Reshaping a minibinder against a tRNA methyltransferase

A surface that mixes nonpolar side chains, glycine-bearing loops and scattered charges poses a mixed chemical problem. A binder must cover the greasy parts while offering partners to the polar groups it takes out of water. The surface here belongs to tRNA (cytidine(34)-2'-O)-methyltransferase from Betaproteobacteria, and the binder is a helical protein of 74 residues. All structures and binding effects below come from computation rather than measurement, and may be mistaken.

The target sequence, possibly one domain of the enzyme, is: MFNIILVSPEIPSNTGNIIRLCANTGSFLHLVKPISFDMDNAKLKRAGLDYHEWQPVRLHESLDNALDFIGISVDRCFAFTTKSENRFSDVKFCPGDVFIFGRETAGLSKQDIHFLKDKQLLKIPMLKTQRSLNLSNAVAVTVYEAWRQNDYDGSCINKQI

The starting binder is: GELAELERELRRVKRRKRRLYERMHEAYLGGNPSGRRRRRFREELERINRRMRRLYEELAEFSDEVVFPVRRAQ

The predicted pose of the binder on its target:
Amino acid sequence: MFNIILVSPEIPSNTGNIIRLCANTGSFLHLVKPISFDMDNAKLKRAGLDYHEWQPVRLHESLDNALDFIGISVDRCFAFTTKSENRFSDVKFCPGDVFIFGRETAGLSKQDIHFLKDKQLLKIPMLKTQRSLNLSNAVAVTVYEAWRQNDYDGSCINKQI
Amino acid sequence: GELAELERELRRVKRRKRRLYERMHEAYLGGNPSGRRRRRFREELERINRRMRRLYEELAEFSDEVVFPVRRAQ
Repeated sequence: MFNIILVSPEIPSNTGNIIRLCANTGSFLHLVKPISFDMDNAKLKRAGLDYHEWQPVRLHESLDNALDFIGISVDRCFAFTTKSENRFSDVKFCPGDVFIFGRETAGLSKQDIHFLKDKQLLKIPMLKTQRSLNLSNAVAVTVYEAWRQNDYDGSCINKQI
Repeated sequence: GELAELERELRRVKRRKRRLYERMHEAYLGGNPSGRRRRRFREELERINRRMRRLYEELAEFSDEVVFPVRRAQ
């Protein structure tokens, strides 16, 4: 149960995939303006239609507004960037943690992440010849690593029911 | 008024959420909470988030803000 923030996502199908991921994992999705595509896009609607009890996706005017809504300590916010040297899996994640991702083409700006300490900037490891994952894949890998660390709590396959 | 009452309730619910996260942090980072305790945290957070969502939806009616489109009627 984590909080996902997408800062100005550009590609509707990535956002649609992430909506479904959040529904399947019990995570909350926050979108930060500006967003260049129509939120009524058919790809978004199709992704959301398969979940009967999903959490609503929330649109925010700014990253600060999203963080205020979430209400968690800034120390529990993590931004994902290929420019960090900190491997994401070395961090102990907890329920409620915030994972921040940027635009598909440009990622997160310095302005987006200026409030985070270096240790809160994380990288998903890849082969040396690769630069970045697709946004929806990056979010999925991050959520499932954090959920694995927490024994898939709330799932139908965790050790304790 | 009605707006002021909604704003007061939202502040109260936000304080409950912050306190819940503090308790969760202490439990998860300080140790490994039992499955029963993890379930109670999850359930309480879900209740708080449902209440907050409803409050923001009511506040949006005063400001004409759209939280997100409602899914198509089934």

The binder's first helix runs from the target's D68 past I70, G71 and I72 to P95, while its second lies over the target's D153, M1, P56 and F69. Each mutant is made from and compared with the reference, meaning the best design so far, which at first is the starting binder. Substitutions are always in the binder.

The first mutant, Y21Q, is expected to be a weaker binder. Y21, in the first helix, lays its ring against the target's G71, I72 and G96, whereas the glutamine mutant cannot be placed reliably on the target. Glycines leave the backbone exposed, and a flat ring probably covers it better than a flexible amide does.

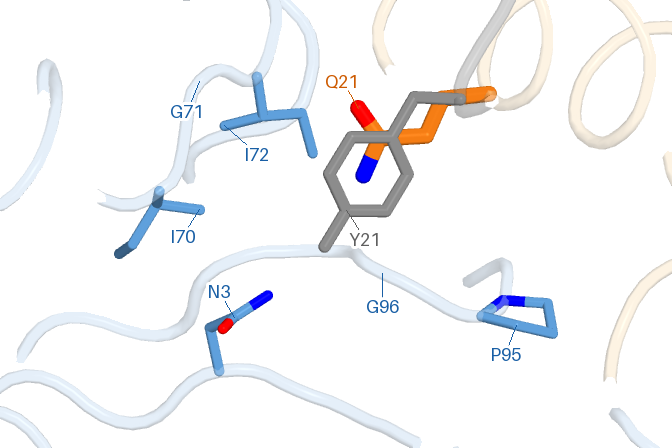
Y21Q is shown near the target's G71, I72 and G96, with the old side chain gray, the new one orange and target residues blue. In every panel, a dashed line is a polar contact in that particular model; only those that persist from model to model count as bonds in the text.

Combining K14N, R38V and N49R also gives a weaker expected binder. In the reference, K14 forms a salt bridge with the target's D68, R38 forms one with D151, and N49 only grazes F28. Losing those charge pairs may hurt, but the mutant's position is too uncertain to tell.

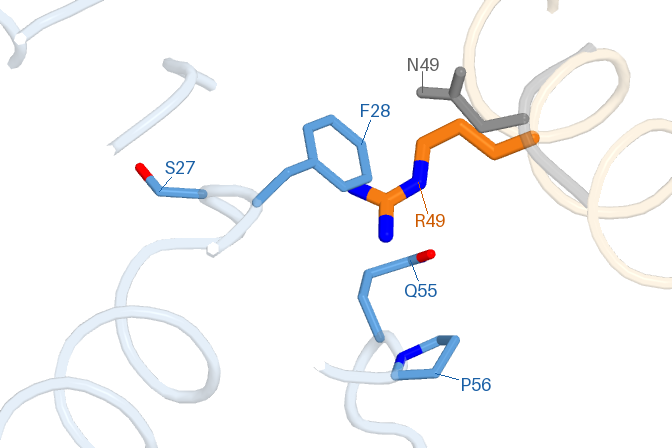
N49R is overlaid on the reference pose near the target's F28, Q55 and P56.

With K17R, R38E, L45M and R53Q, predicted binding is weaker. K17 had hydrogen-bonded to the backbone of the target's I70, while L45 and R53 rested on its M1 and P56. No dependable arrangement emerges. Glutamate at 38 would face the target's acidic D151 and D153, so repulsion is one plausible contributor.

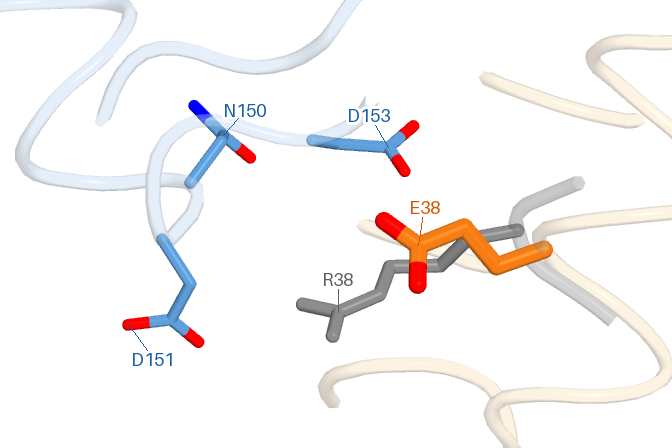
R38E is shown with the target's N150, D151 and D153.

The mutant carrying R18K, R38D, R42N and R71Q is expected to bind more weakly, and its placement is unresolved. R18 hardly reached the target's G71, and R71 lay against its W54. R38 and R42 both paired with target aspartates, so their replacement swaps two positive charges for a negative one beside an acidic patch, which may be costly.

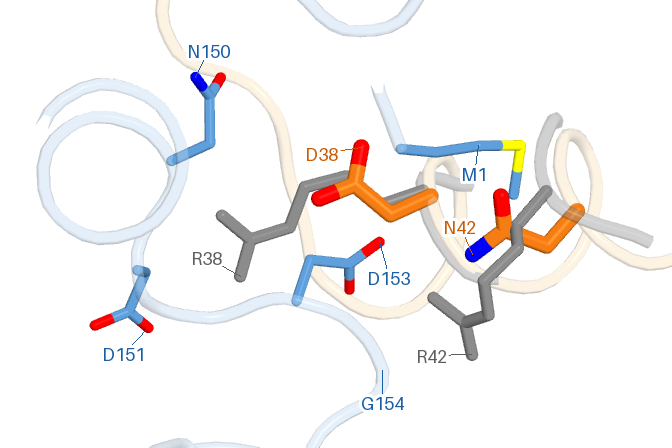
R38D and R42N are overlaid on the reference pose near the target's M1, D151 and D153.

R38Y alone is expected to be a much stronger binder. The arginine, in the second helix, paired with the target's D151 and leaned on D153. The tyrosine instead hydrogen-bonds to the backbone of the target's M1 and packs against M1, P95, D153 and G154. A broad ring with a polar tip seems to suit this spot better than a positive charge.

The whole binder shifts as well. Y21 gains a hydrogen bond to the target's N3, and Y28 trades its backbone bond to K92 for a bond and packing with D153. R42 loses its salt bridge to the target's D153, and Y56 leaves the target's R58. One substitution can thus reorganize distant contacts. This mutant becomes the reference.

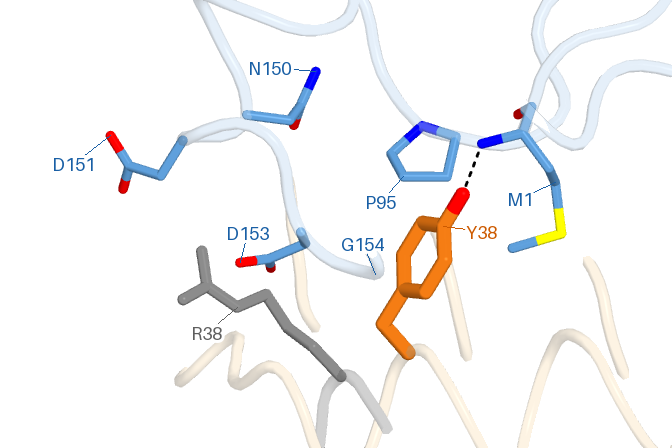
R38Y is shown among the target's M1, P95, D151, D153 and G154.

Adding K14D, S34V, R42Y and E46K makes for a much weaker expected binder, with no trustworthy pose. In the reference, R42 now lies along the target's M1 and G26 and bonds to the G26 backbone, E46 touches F28, and the binder's loop residue S34 skims D153. Aspartate at 14 would also turn the attraction to the target's D68 into repulsion, though the causes cannot be separated.

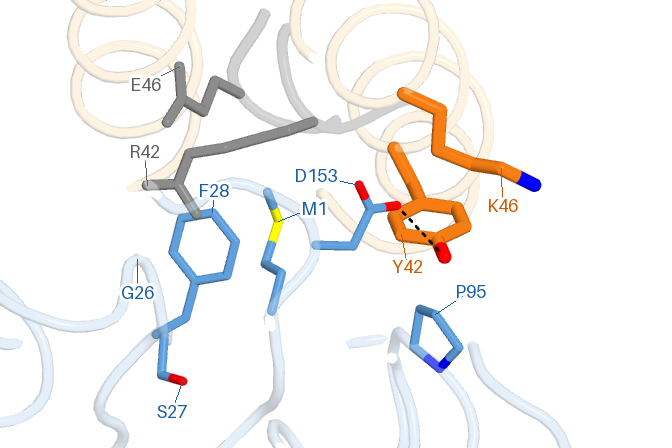
R42Y and E46K are shown near the target's M1, G26 and F28.

K14A, R18K and R42Q together are predicted to weaken binding greatly, and the model leaves the complex unsettled. R18K is conservative and affects a marginal contact. Likelier causes are that alanine cannot pair with the target's D68, and that the shorter glutamine may not reach the G26 backbone.

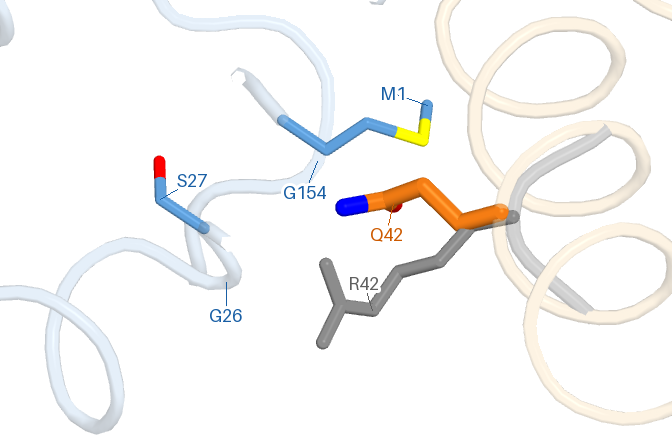
R42Q is overlaid on the reference pose beside the target's M1 and G26.

The single substitution L45F is expected to give a far weaker binder. L45, in the second helix, packs against the target's F28, but with phenylalanine no credible pose is found. Both residues are hydrophobic, so the difficulty is probably shape, with a rigid ring crowding a space that leucine fits.

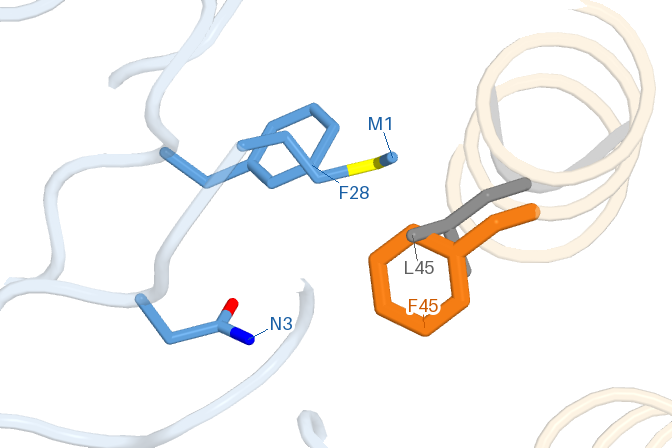
L45F is overlaid on the reference pose near the target's M1, N3 and F28.

For Y21S, S34R and R42M, the expectation is much weaker binding, with no clear placement. Serine is too small to cover the target's I72 and G96 as Y21 does, and methionine cannot reproduce the side-chain hydrogen bonding of R42. Either loss could outweigh any attraction between the new R34 and the target's D153.

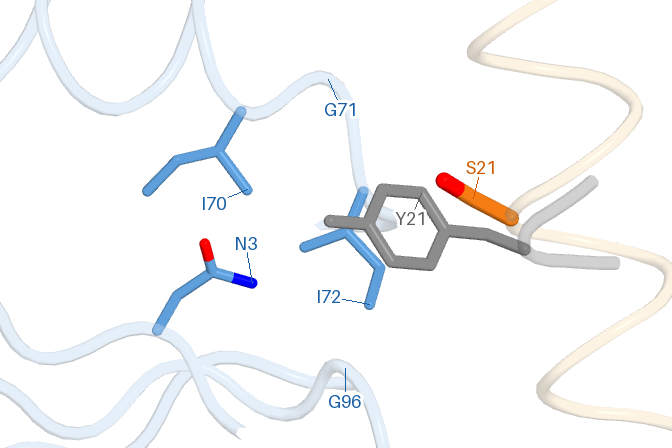
Y21S is overlaid on the reference pose near the target's N3, I72 and G96.

A mutant with Y21W, Y38H and F68Y is expected to be a much weaker binder. F68 has no lasting target contact in the reference, but the tyrosine hydroxyls at 21 and 38 are the likely partners of the target's N3 and M1. The mutant cannot be positioned with confidence, which suggests that keeping an aromatic ring is not enough in at least one of these places.

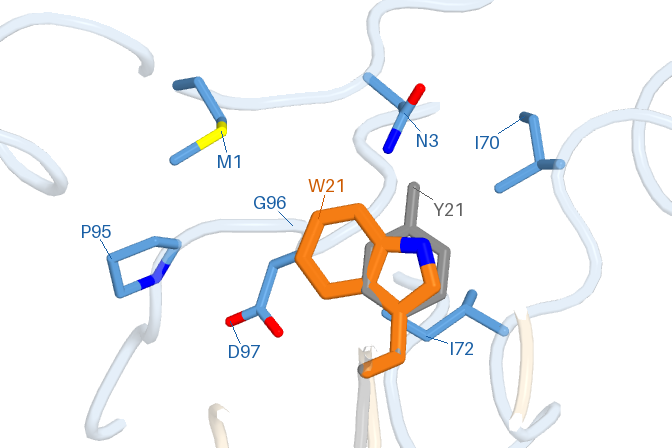
Y21W is shown with the target's N3, I70, I72 and G96.

Predicted binding falls steeply with K17E, R18L and Y38N, and the new contacts are uncertain. K17 donated hydrogen bonds to the backbone of the target's F69 and I70, which a charged glutamate cannot do. R18 contributed little contact, while asparagine at 38 is probably too short to span the target's M1, P95 and G154.

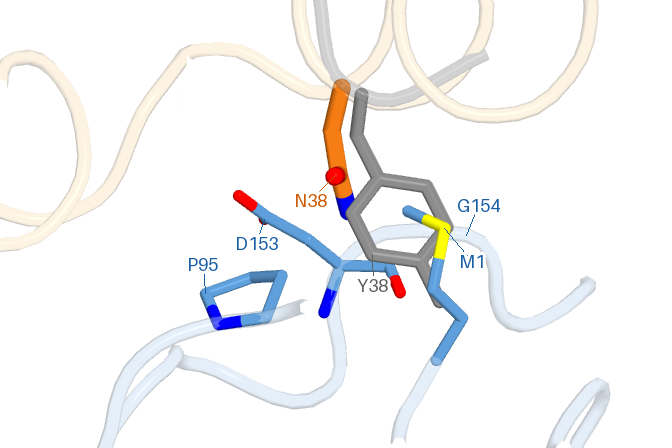
Y38N is overlaid on the reference pose among the target's M1, P95, D153 and G154.

L29M, M52Q and F68E together are expected to make a much stronger binder. Methionine in the binder's loop touches the target's K92 and C94, just as leucine did. Q52 keeps the packing of M52 against the target's F69 and adds a hydrogen bond to its backbone. Position 68 has no steady contact before or after. Elsewhere, R18 meets the target's S73 and Y21 meets G71, while N49 slips off F69. The new hydrogen bond is an appealing explanation, but no substitution is tested alone. All three pass into the new reference.

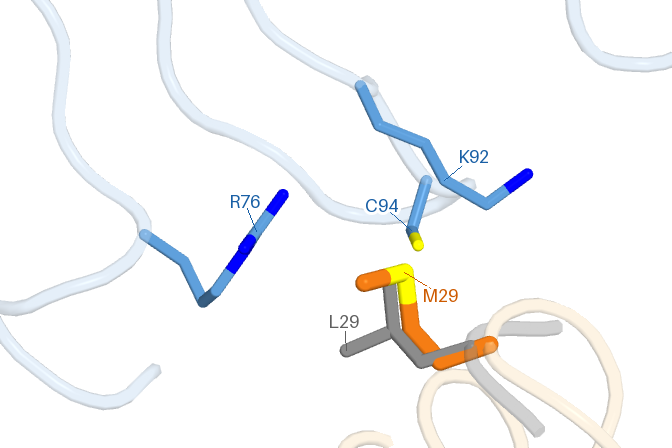
L29M is shown with the target's R76, K92 and C94.

On this background, Y38Q is expected to be a weaker binder. Glutamine still touches the target's D153, but loses the bond to M1 and the packing on M1, P95 and G154. The binder shifts, and its E46 leaves the target's F28. This single change supports the inference that position 38 benefits from the full size and reach of tyrosine.

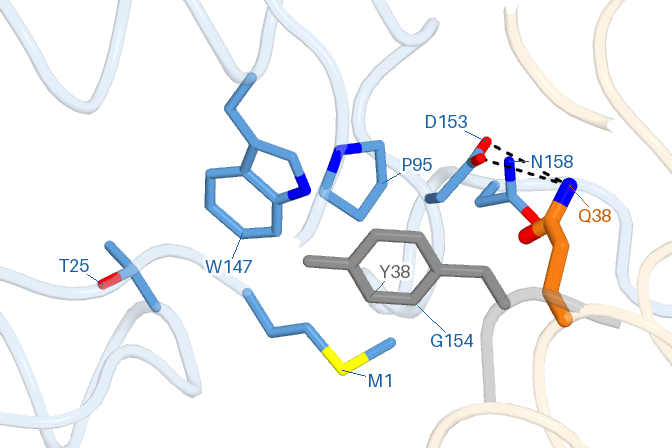
Y38Q is shown among the target's M1, P95, D153 and G154.

Y28E, P33I and Y38A yield a far weaker expected binder without a well-defined pose. Y28 covered the target's C94, P95, N150 and D153 and hydrogen-bonded to D153, which P33 merely brushed. The mutant strips both rings from around the target's P95 and brings an acid near D153, and either change could be damaging.

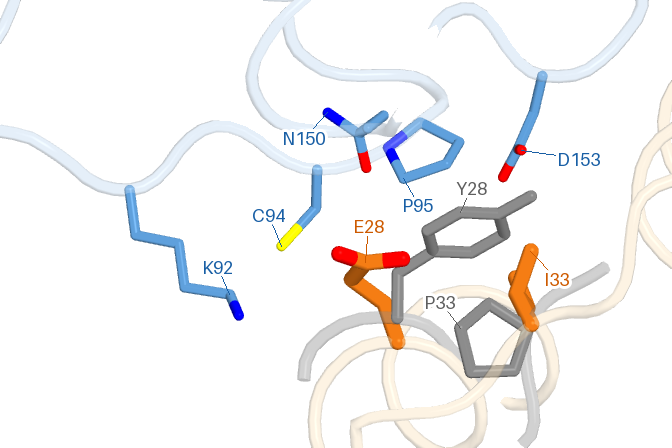
Y28E and P33I are shown near the target's C94, P95, N150 and D153.

With K17L, F41V, R42L and R71V, binding is predicted to be much weaker, and the docking is unreliable. F41 and R71 had little or no target contact. K17 and R42, however, bonded to the backbone of the target's F69 and G26, and leucines may cover those groups without satisfying them.

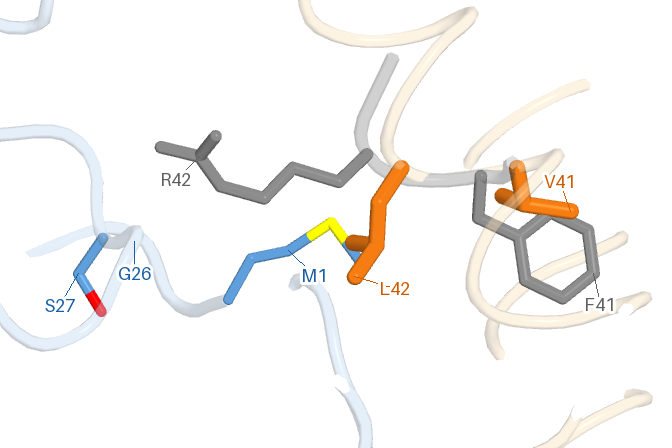
R42L and F41V are overlaid on the reference pose near the target's M1, G26 and S27.

The combination Y21R, Y28W and E65K is expected to be a much weaker binder, again with no firm placement. E65 has no steady contact. Arginine at 21 would put a charge where a ring covers the target's I70, G71, I72 and G96, and tryptophan at 28 lacks the hydroxyl that likely engages D153.

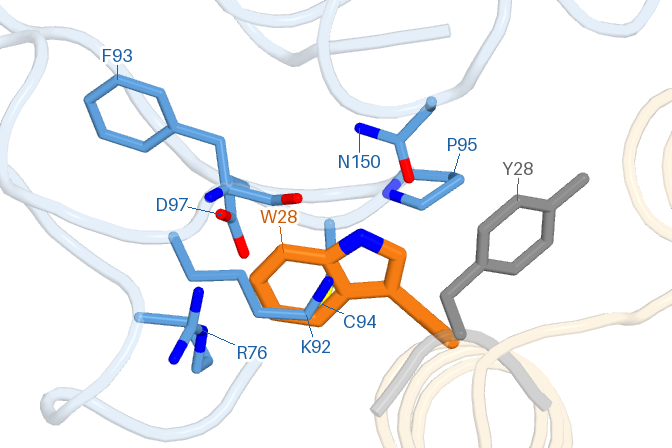
Y28W is overlaid on the reference pose near the target's C94, P95 and N150.

Y21Q, now made in the current reference, is expected to bind far more weakly. The tyrosine here bonds to the target's N3 and packs against I70, G71, I72 and G96, while the glutamine mutant has no secure pose. Seeing a loss in two backgrounds strengthens the case that this position needs tyrosine's surface as well as a polar tip.

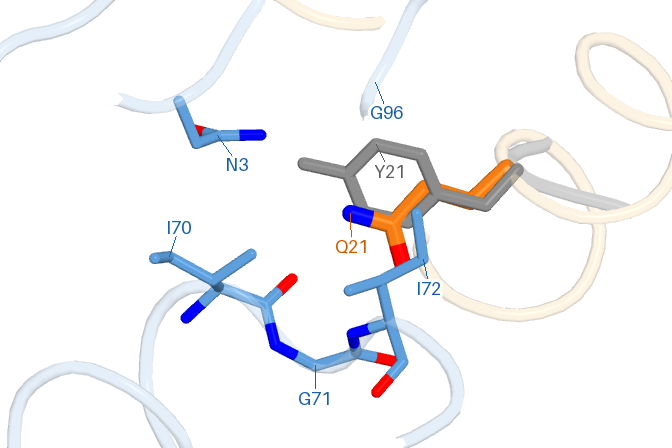
Y21Q is overlaid on the reference pose near the target's N3, I70, G71, I72 and G96.

The mutant with H25R, R53D, P69T and R72Y is expected to be a stronger binder. R25 keeps the histidine's packing against the target's R76 and adds a salt bridge to D75, although it brings a like charge close to R76. R53 lay on the target's P56, near the similarly charged R58, whereas D53 pairs with R58 and touches F69. Binder positions 69 and 72 make no steady contact in either form. Y21 gains a bond to the target's I70 backbone and N49 returns to F69, while R18 leaves S73 and Y28 leaves C94. Better charge matching probably helps, though the credit belongs to the group, and all four substitutions are kept.

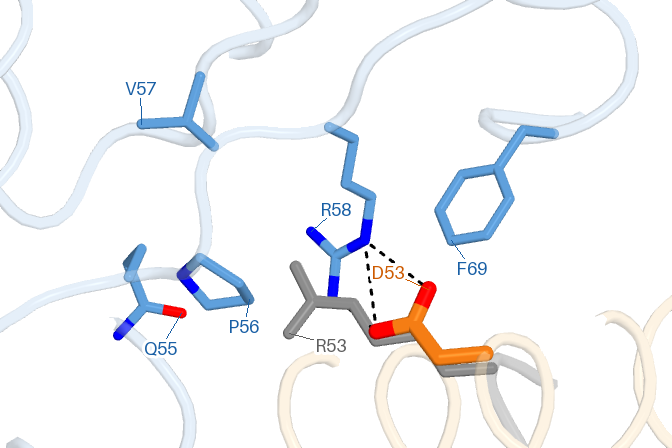
R53D is shown with the target's P56, R58 and F69.

This mutant is the best design overall. It has a confidently modelled interface and is expected to be a much stronger binder than the start, from which it differs by H25R, L29M, R38Y, M52Q, R53D, F68E, P69T and R72Y.

Its sequence is: GELAELERELRRVKRRKRRLYERMREAYMGGNPSGRRYRRFREELERINRRQDRLYEELAEFSDEVVETVRYAQ

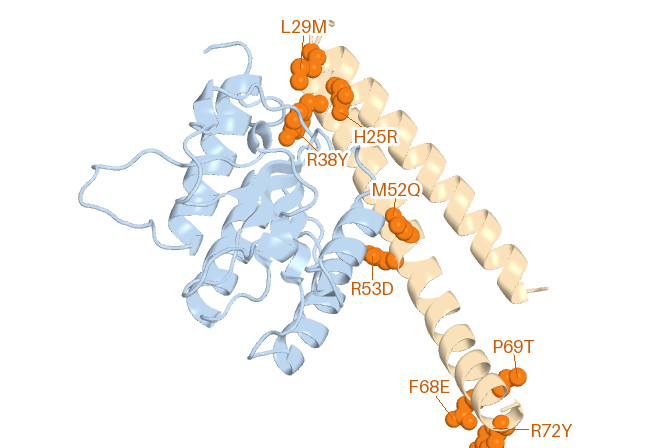
The final complex is shown with the target pale blue, the binder pale orange and side chains that differ from the start as orange spheres.

For this target, the predictions favor tyrosine at binder position 38, reaching the target's M1, P95 and G154, tyrosine at 21, over its I70 to I72 and G96, and leucine at 45, against its F28. Single substitutions support each of these. With less certainty, since they change only in groups, they favor binder Y28 beside the target's P95 and D153, long basic side chains at binder positions 14, 17, 25 and 42, an amide at 52 for the target's F69 backbone, and an acid at 53 opposite its R58. They argue against replacing the tyrosines with smaller or charged residues, putting a bulky ring at 45, placing acids beside the target's aspartates, and trading backbone hydrogen bonds for purely hydrophobic contact.